Interviewer: The target is a PaaI family thioesterase from Rhodobacterales: MDAAGLIHGETGAQNLIGWTVDVRQPDGRARLYLDVDDRHSNRHGVLHGGIQAMLLDSACGYSGSLYLDPATLPQMMSLSFTTQFLAPCGQGRVMAIGRVTGGGKRTLFIEGALFDADERLVATGTGVYRAR

The starting antibody Fv, numbered sequentially along each chain, is: VH: EVQLVESGGGLIQPGGSLRLSCAASGLTFQQTMMSWVRQAPGKGLEWVSVIPIGFEDTYADSVKGRFTISRDNSKNTLYLQMNSLRAEDTAVYYCARGMFSFRSWGQGTLVTVSS VL: DIQMTQSPSSLSASVGDRVTITCQASQDELYFFNWYQQKPGKAPKLLIYDTEKLETGVPSRFSGSGSGTDFTFTISSLQPEDIATYYCQQSFFDPHTFGQGTRLEIK

Co-folded model of the target and the binder:
């Protein structure tokens, strides 16, 4: 994590896909940003649904980490995750954001939203997460 | 062809209230983040508030507790309820499409707060 | 709050000149940073978003760049219709903040 509270290149998946994690916003919700280009596109030229799910899942997981302890960011494990694809996601800078909706100290219910480069809601997710 | 049309501006005394409206067309309103930006006469632009999708509305410190942003998706309309108005709230108020960049703007509606 | 110091506050230039306007932010890593043009009596118009990306329909003589806390807006060859006030904006942290504006005039 750099001095601005952005996380670059932390995991193999992050390095492969190229997202940036933002854990510094005052609302305590994690955000993932990705500059979508041809490398992320499916055969129809839009952001692959699997990558959309990765962005949503990671935004939820980091939001759970922030909710539990922003100083240490406890590792979260996804127990289940469901995605709804609402519209095609084009190229450009996209943002996924998570929000804890319930739970306790170990198991959290977290939802996510994905916005395209035009700031339109294109996908949502809901999941159950556990602190390790 | 996004069109945004503000209304509800006018002259009001300090301490008074006004509600601004912004009628939107040419977009999928319920999936669109919306903002208010103001400009005092002869001055620069000042962000006022944003109503995003799926996370909390936020406000400039100068208006927190006095202004409330809201929307009616069935009417494709954005609102700004302004209470406890002060002379420094005098400005043209613009509605804008977006949270992170304002790709579309209305023409503005003038609010004058004066004794 | 993130302060945006825009320079210069005004300038005059001739048609065809290269014009540069700068904006210095009080902190770095501003992921959402924009430039707007506002003509007298009109609403602002987005020109540049995400530091360097040209909005649809905006002429290619307009460009933006940024490094650290320093952001630059350039008109490569000034045209008469570019008379306006220009604003930088960060929209990454609340409150979103604009620079104070640069009035651009043609000599």
């Amino acid at each position: 994590m750099d001095a601005a509270g952005l996380i670059h290149g932390e995991t193999g998946a992050q390095n492969l896909i190229g997202w940036t994690v933002d854990v510094r916003q005052p609302d305590g919700r994690a955000r993932l940003y990705l500059d979508v280009d041809d490398r992320h596109s499916n055969r129809h030229g839009v952001l692959h649904g699997g990558i959309q799910a990765m962005l949503l899942d990671s935004a939820c997981g980091y939001s759970g980490s922030l909710y539990l302890d922003p100083a240490t960011l406890p590792q979260m494990m996804s127990l289940s995750f469901t995605t709804q694809f609402l519209a095609p996601c084009g190229q450009g800078r996209v943002m996924a954001i998570g929000r804890v909706t319930g739970g306790g100290k170990r198991t959290l219910f977290i939802e996510g939203a994905l916005f395209d480069a035009d700031e339109r809601l294109v996908a949502t997710g809901t999941g159950v997460y556990r602190a390790r | 062809e996004v069109q945004l049309v503000e209304s509800g501006g006018g002259l009001i005394q300090p301490g008074g209230s006004l509600r601004l409206s912004c009628a939107a067309s040419g977009l999928t309103f319920q999936q669109t983040m919306m903002s208010w930006v103001r400009q005092a006469p002869g001055k620069g632009l000042e962000w006022v508030s944003v109503i995003p999708i799926g996370f909390e509305d936020t406000y400039a410190d100068s208006v927190k507790g006095r202004f409330t942003i809201s929307r009616d998706n069935s009417k494709n309309t954005l609102y700004l309820q302004m209470n406890s108005l002060r002379a420094e709230d005098t400005a043209v108020y613009y509605c804008a499409r977006g949270m992170f960049s304002f790709r579309s703007w209305g023409q503005g509606t003038l609010v004058t707060v004066s004794s | 709050d993130i302060q945006m110091t825009q320079s210069p506050s005004s300038l005059s230039a001739s048609v065809g000149d290269r014009v540069t306007i700068t904006c210095q932010a009080s902190q770095d890593e501003l992921y959402f940073f924009n430039w707007y043009q506002q003509k007298p009596g009109k609403a602002p118009k987005l020109l540049i978003y995400d530091t360097e990306k040209l909005e649809t329909g905006v002429p290619s003589r307009f460009s933006g760049s940024g490094s650290g806390t320093d952001f630059t807006f350039t008109i490569s060859s000034l045209q008469p219709e570019d008379i306006a006030t220009y604003y930088c904006q960060q929209s990454f942290f609340d409150p979103h903040t604009f620079g104070q504006g640069t009035r651009l005039e043609i000599k």

Designer: However plausible, the structures and binding effects here are computed, not measured.

Interviewer: The first step pairs VH G98→L with VL F32→E. The glycine grazes target E119, and the phenylalanine rests against target Y33 and R93. Does predicted binding improve on the start?

Designer: No, it declines sharply, and no reliable bound arrangement emerges. Leucine may crowd the VH loop, or glutamate may forfeit useful aromatic packing, but the pair doesn't separate these effects.

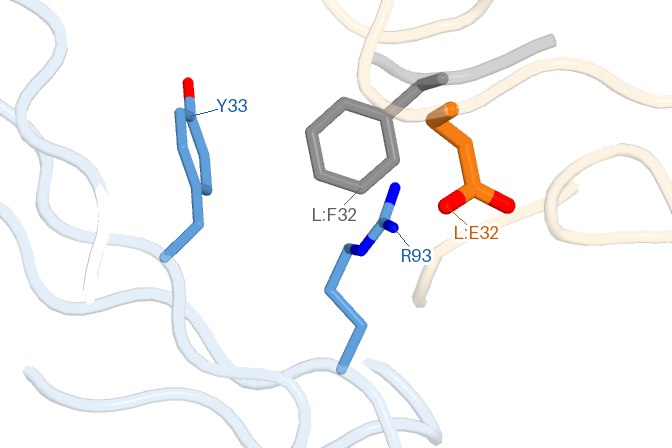
VL F32→E is overlaid on the earlier pose, with the old side chain gray, the new one orange, and target Y33 and R93 blue. These views use one predicted model apiece and draw its polar contacts as dashes; the text follows the consensus of the predictions, so the two can differ.

Interviewer: VH M33, in CDR-H1, lies against target F115. Would M33→T help or hurt?

Designer: It is predicted to hurt. Threonine only brushes target F115 and E119. VH E56 gains a salt bridge to target R29, but VH G54 loses its hydrogen bond there, and VH I53 leaves target F115. The short, polar side chain probably underfills this hydrophobic patch.

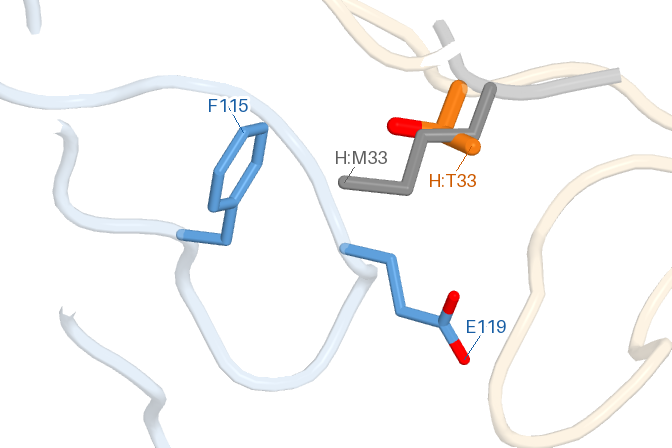
VH M33→T is shown with target F115 and E119.

Interviewer: Would you expect VH M33→W, at that same contact, to help engagement alongside VL D28→S, where the aspartate has no regular partner?

Designer: No, the pair should hinder it. Tryptophan reaches target M95 as well as F115, and serine skims target R24. However, VH F55 loses target M95, and VH S101 loses its side-chain hydrogen bond to target E119. The bulky ring may displace its neighbours.

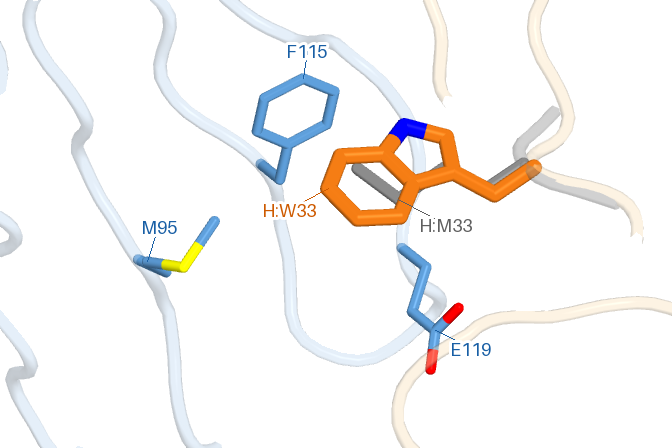
VH M33→W is shown with target M95, F115 and E119.

Interviewer: VL Y31, in CDR-L1, contacts target T20, Y33 and R93, hydrogen-bonding to T20 and, through its backbone, to R93. Does Y31→F improve binding over the working design?

Designer: No, predicted binding is on a par, so tyrosine stays. Phenylalanine keeps everything except the bond to target T20, suggesting that the ring matters more than the hydroxyl.

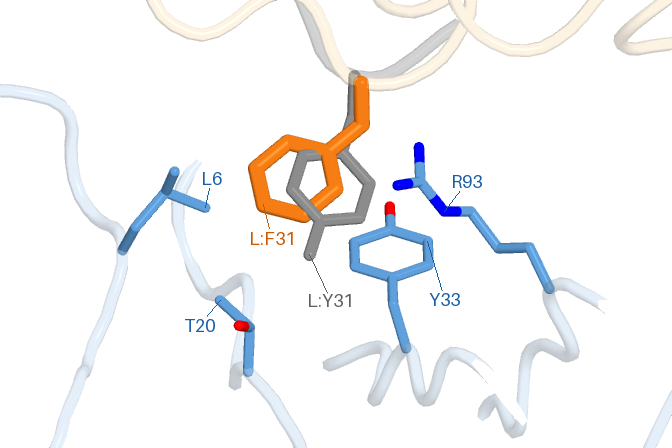
VL Y31→F appears beside target L6, T20, Y33 and R93.

Interviewer: VH M33 touches target F115, while VL D50, in CDR-L2, touches target R93. Would VH M33→E with VL D50→V help or hurt?

Designer: Hurt badly, by the prediction, which leaves no trustworthy pose. Placing a charge against a hydrophobic ring could be costly, as could removing an acid beside an arginine. Either replacement might be responsible.

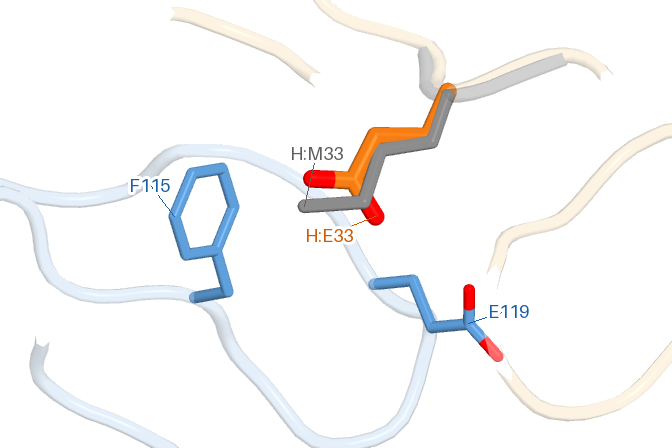
VH M33→E is overlaid on the earlier pose beside target F115 and E119.

Interviewer: Would you expect VH G98→Y alone to help, at the CDR-H3 glycine that just reaches target E119?

Designer: No, it should greatly hinder engagement, and the complex cannot be placed with confidence. Together with the leucine variant, this suggests that the loop needs glycine's small size or backbone freedom.

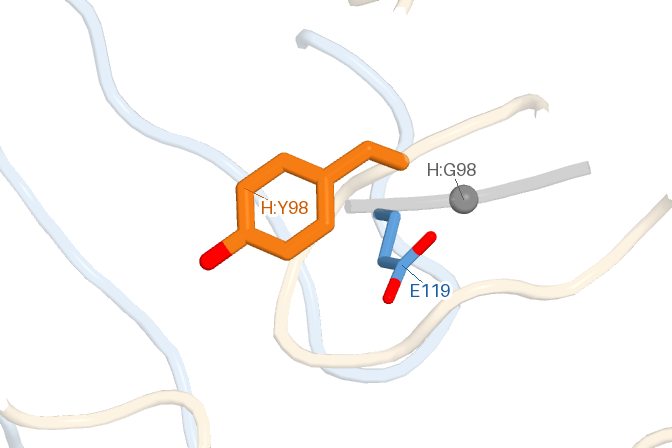
VH G98→Y is shown with target E119.

Interviewer: The backbone of VH G54 hydrogen-bonds to target R29, and VH R103 bonds to the backbone of target A117. Does VH G54→V with VH R103→D improve binding?

Designer: No, computed binding falls steeply. Both bonds disappear: valine makes only glancing contacts around target F115, and aspartate finds no stable partner. Valine may distort CDR-H2, and the reversed charge may be repelled by target D118 and E119.

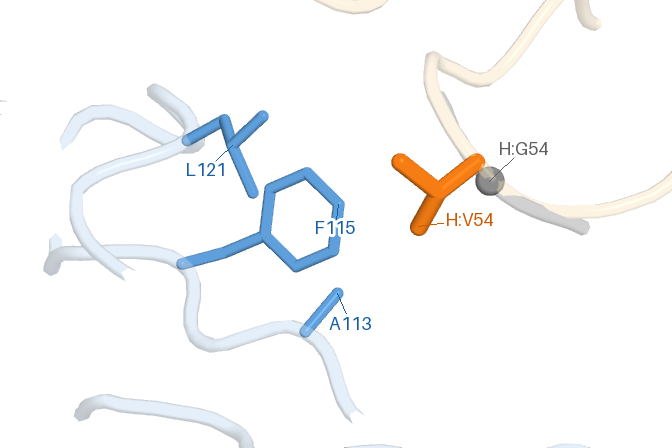
VH G54→V appears beside target A113, F115 and L121.

Interviewer: VH F55, in CDR-H2, lies across target R29, M95, I97 and F115. VL F92, in CDR-L3, touches target Y33 and bonds through its backbone to target Q25. Would VH F55→I with VL F92→L help or hurt?

Designer: They are predicted to help, and both enter the working design. Isoleucine retains only target I97 and F115, leucine keeps its predecessor's contacts, and VH S101 loses its side-chain bond to target E119. The contacts don't explain the gain, though smaller hydrophobic groups might fit with less strain.

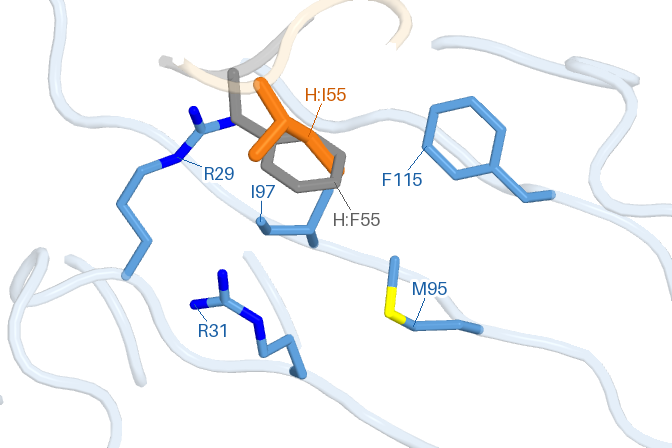
VH F55→I is shown with target R29, R31, M95, I97 and F115.

Interviewer: VH S101 now holds target E119 only through its backbone. VL Y31 lies against target Y33 and R93, with a backbone bond to the latter. Would you expect VH S101→A with VL Y31→F to help?

Designer: No, modelled engagement seems unaffected, and neither is kept. Both backbone bonds survive, and phenylalanine also touches target L6 and T20. Both hydroxyls appear dispensable.

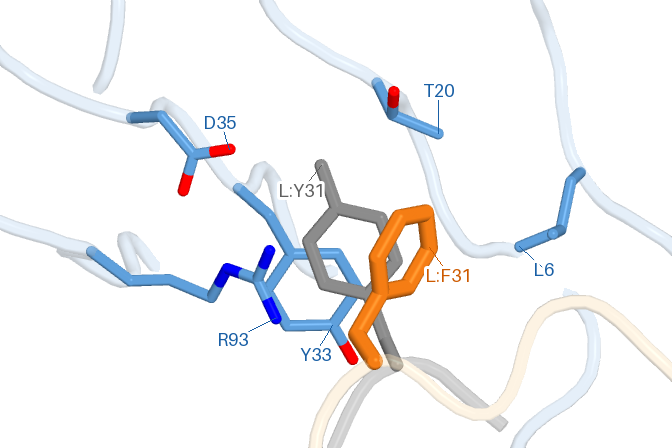
VL Y31→F appears among target L6, T20, Y33, D35 and R93.

Interviewer: At that same CDR-H3 backbone contact with target E119, does VH S101→R improve binding over the working design?

Designer: Yes, predicted binding improves, and the replacement is kept. Arginine preserves the backbone bond, forms a salt bridge with target E119, lies along target A117 and E119, and hydrogen-bonds to the backbone of target R93. VH R103 also gains a salt bridge to target D118. A long, positive side chain probably suits this acidic patch in a way serine and alanine cannot.

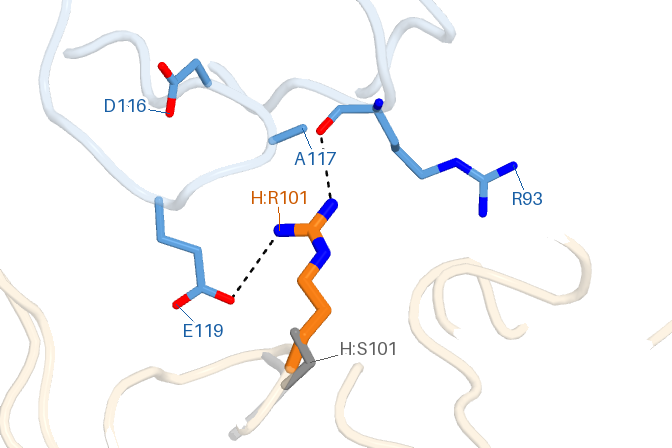
VH S101→R is shown with target R93, D116, A117 and E119.

Interviewer: VH Q31 grazes target E119 and R120. VL Y31 now contacts target L6, T20, Y33 and R93, with its original hydrogen bonds. Would VH Q31→D with VL Y31→D help or hurt?

Designer: Hurt severely, according to the prediction. The VL aspartate keeps just a faint contact with target R93, while the VH aspartate remains peripheral. VH R101 also loses its packing and its bond to target R93. Losing the aromatic ring is a plausible cause, though this step doesn't isolate it.

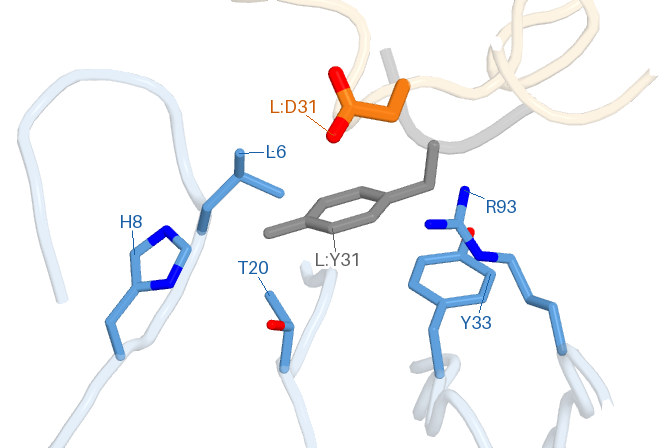
VL Y31→D appears among target L6, H8, T20, Y33 and R93.

Interviewer: Would you expect VH M33→I with VL L30→V to help? The methionine meets target F115, and the leucine has no lasting target contact.

Designer: No, they should hinder engagement greatly. Isoleucine still meets target F115 and valine stays off the target. VH R101 loses its packing against target A117 and E119, though it gains a bond to the A117 backbone. These changes hardly explain so large a drop. Branching near the backbone might reshape either loop.

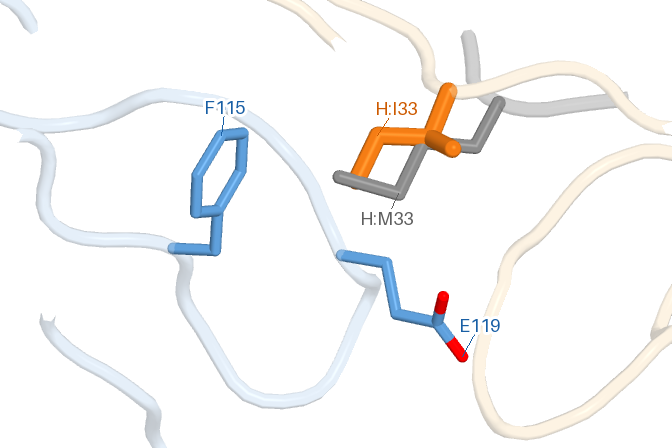
VH M33→I is shown with target F115 and E119.

Interviewer: Neither VH T32 in CDR-H1 nor VH P52 in CDR-H2 consistently touches the target. Does T32→Y with P52→I improve binding?

Designer: No, modelled binding declines. Tyrosine settles against target E119 and R120, and VH Q31 gains hydrogen bonds, but isoleucine finds no partner and VH G54 loses its bond to target R29. Proline may hold CDR-H2 in a shape worth more than the added contacts.

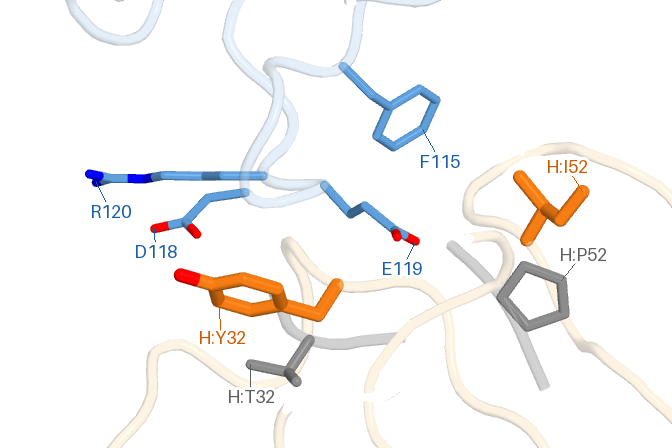
VH T32→Y and VH P52→I appear with target F115, D118, E119 and R120.

Interviewer: In CDR-L3, VL F93 now leans on target R24, while VL D94 has no regular partner. Would F93→R with D94→Y help or hurt?

Designer: They are expected to help, and both are carried forward. Arginine still lies against target R24, adding a salt bridge to target D22 and hydrogen bonds to the backbones of target A4 and R24. Tyrosine rests on target P26, and VL Q27 meets target A4. Charge pairing and ring-on-proline packing may both contribute.

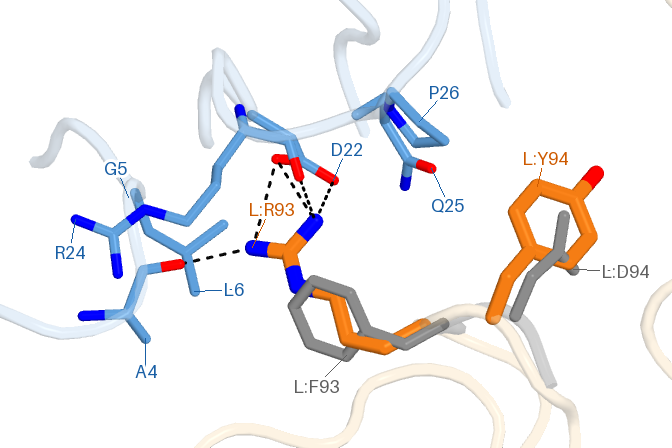
VL F93→R and VL D94→Y appear with target residues including A4, D22, R24 and P26.

Interviewer: Would you expect VH Q31→D with VH P52→I to help? The glutamine only brushes target E119, and the proline stays off the target.

Designer: No, they should hinder engagement. Aspartate has no stable contact and isoleucine merely skims target F115, although VH M99 gains packing against target F115 and E119. The contacts offer little explanation. Each replacement also appears in an earlier unfavourable pair, so either could be at fault.

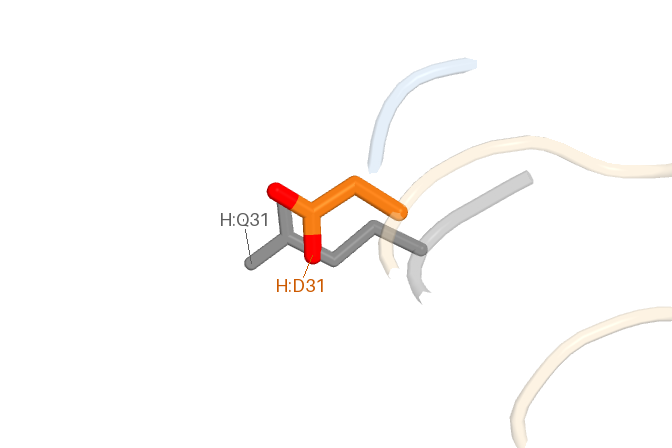
VH Q31→D is shown with no target residue near enough to draw.

Interviewer: Which design comes out best overall?

Designer: The one carrying VH F55→I and S101→R with VL F92→L, F93→R and D94→Y. It has a confidently modelled interface and is predicted to bind far better than the start: VH: EVQLVESGGGLIQPGGSLRLSCAASGLTFQQTMMSWVRQAPGKGLEWVSVIPIGIEDTYADSVKGRFTISRDNSKNTLYLQMNSLRAEDTAVYYCARGMFRFRSWGQGTLVTVSS VL: DIQMTQSPSSLSASVGDRVTITCQASQDELYFFNWYQQKPGKAPKLLIYDTEKLETGVPSRFSGSGSGTDFTFTISSLQPEDIATYYCQQSLRYPHTFGQGTRLEIK

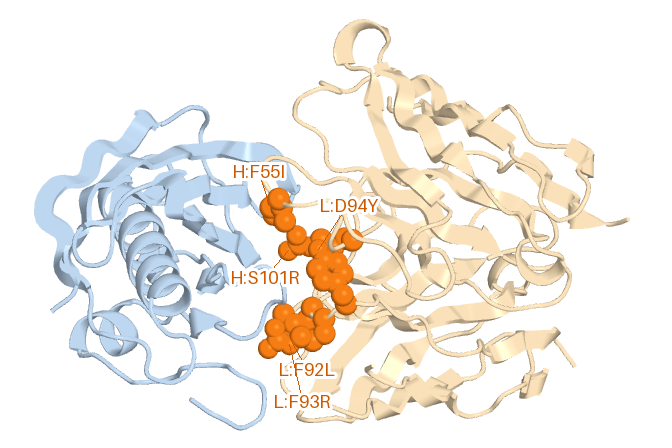
The final complex shows the target in pale blue and the binder in pale orange, with side chains that differ from the start as orange spheres.

Interviewer: What does this target want from a binder?

Designer: The predictions favour arginines that reach both an acid and nearby backbone: VH R101 at target E119, VH R103 at target D118, and VL R93 at target D22. Around target M95, I97 and F115, they favour hydrophobic side chains at VH M33, I53, I55 and F100, with flexible methionine preferred at VH 33.

Against target Y33 and R93, they favour rings at VL 31 and 32, with either tyrosine or phenylalanine at VL 31. VL L92 by target Y33 and VL Y94 on target P26 also suit the interface, though each arrives as part of a pair.

They disfavour bulk at VH G98, and variants that put acids in place of hydrophobic contacts. More tentatively, since the evidence comes from paired replacements, they favour leaving VH P52, VH G54 and VL D50 alone.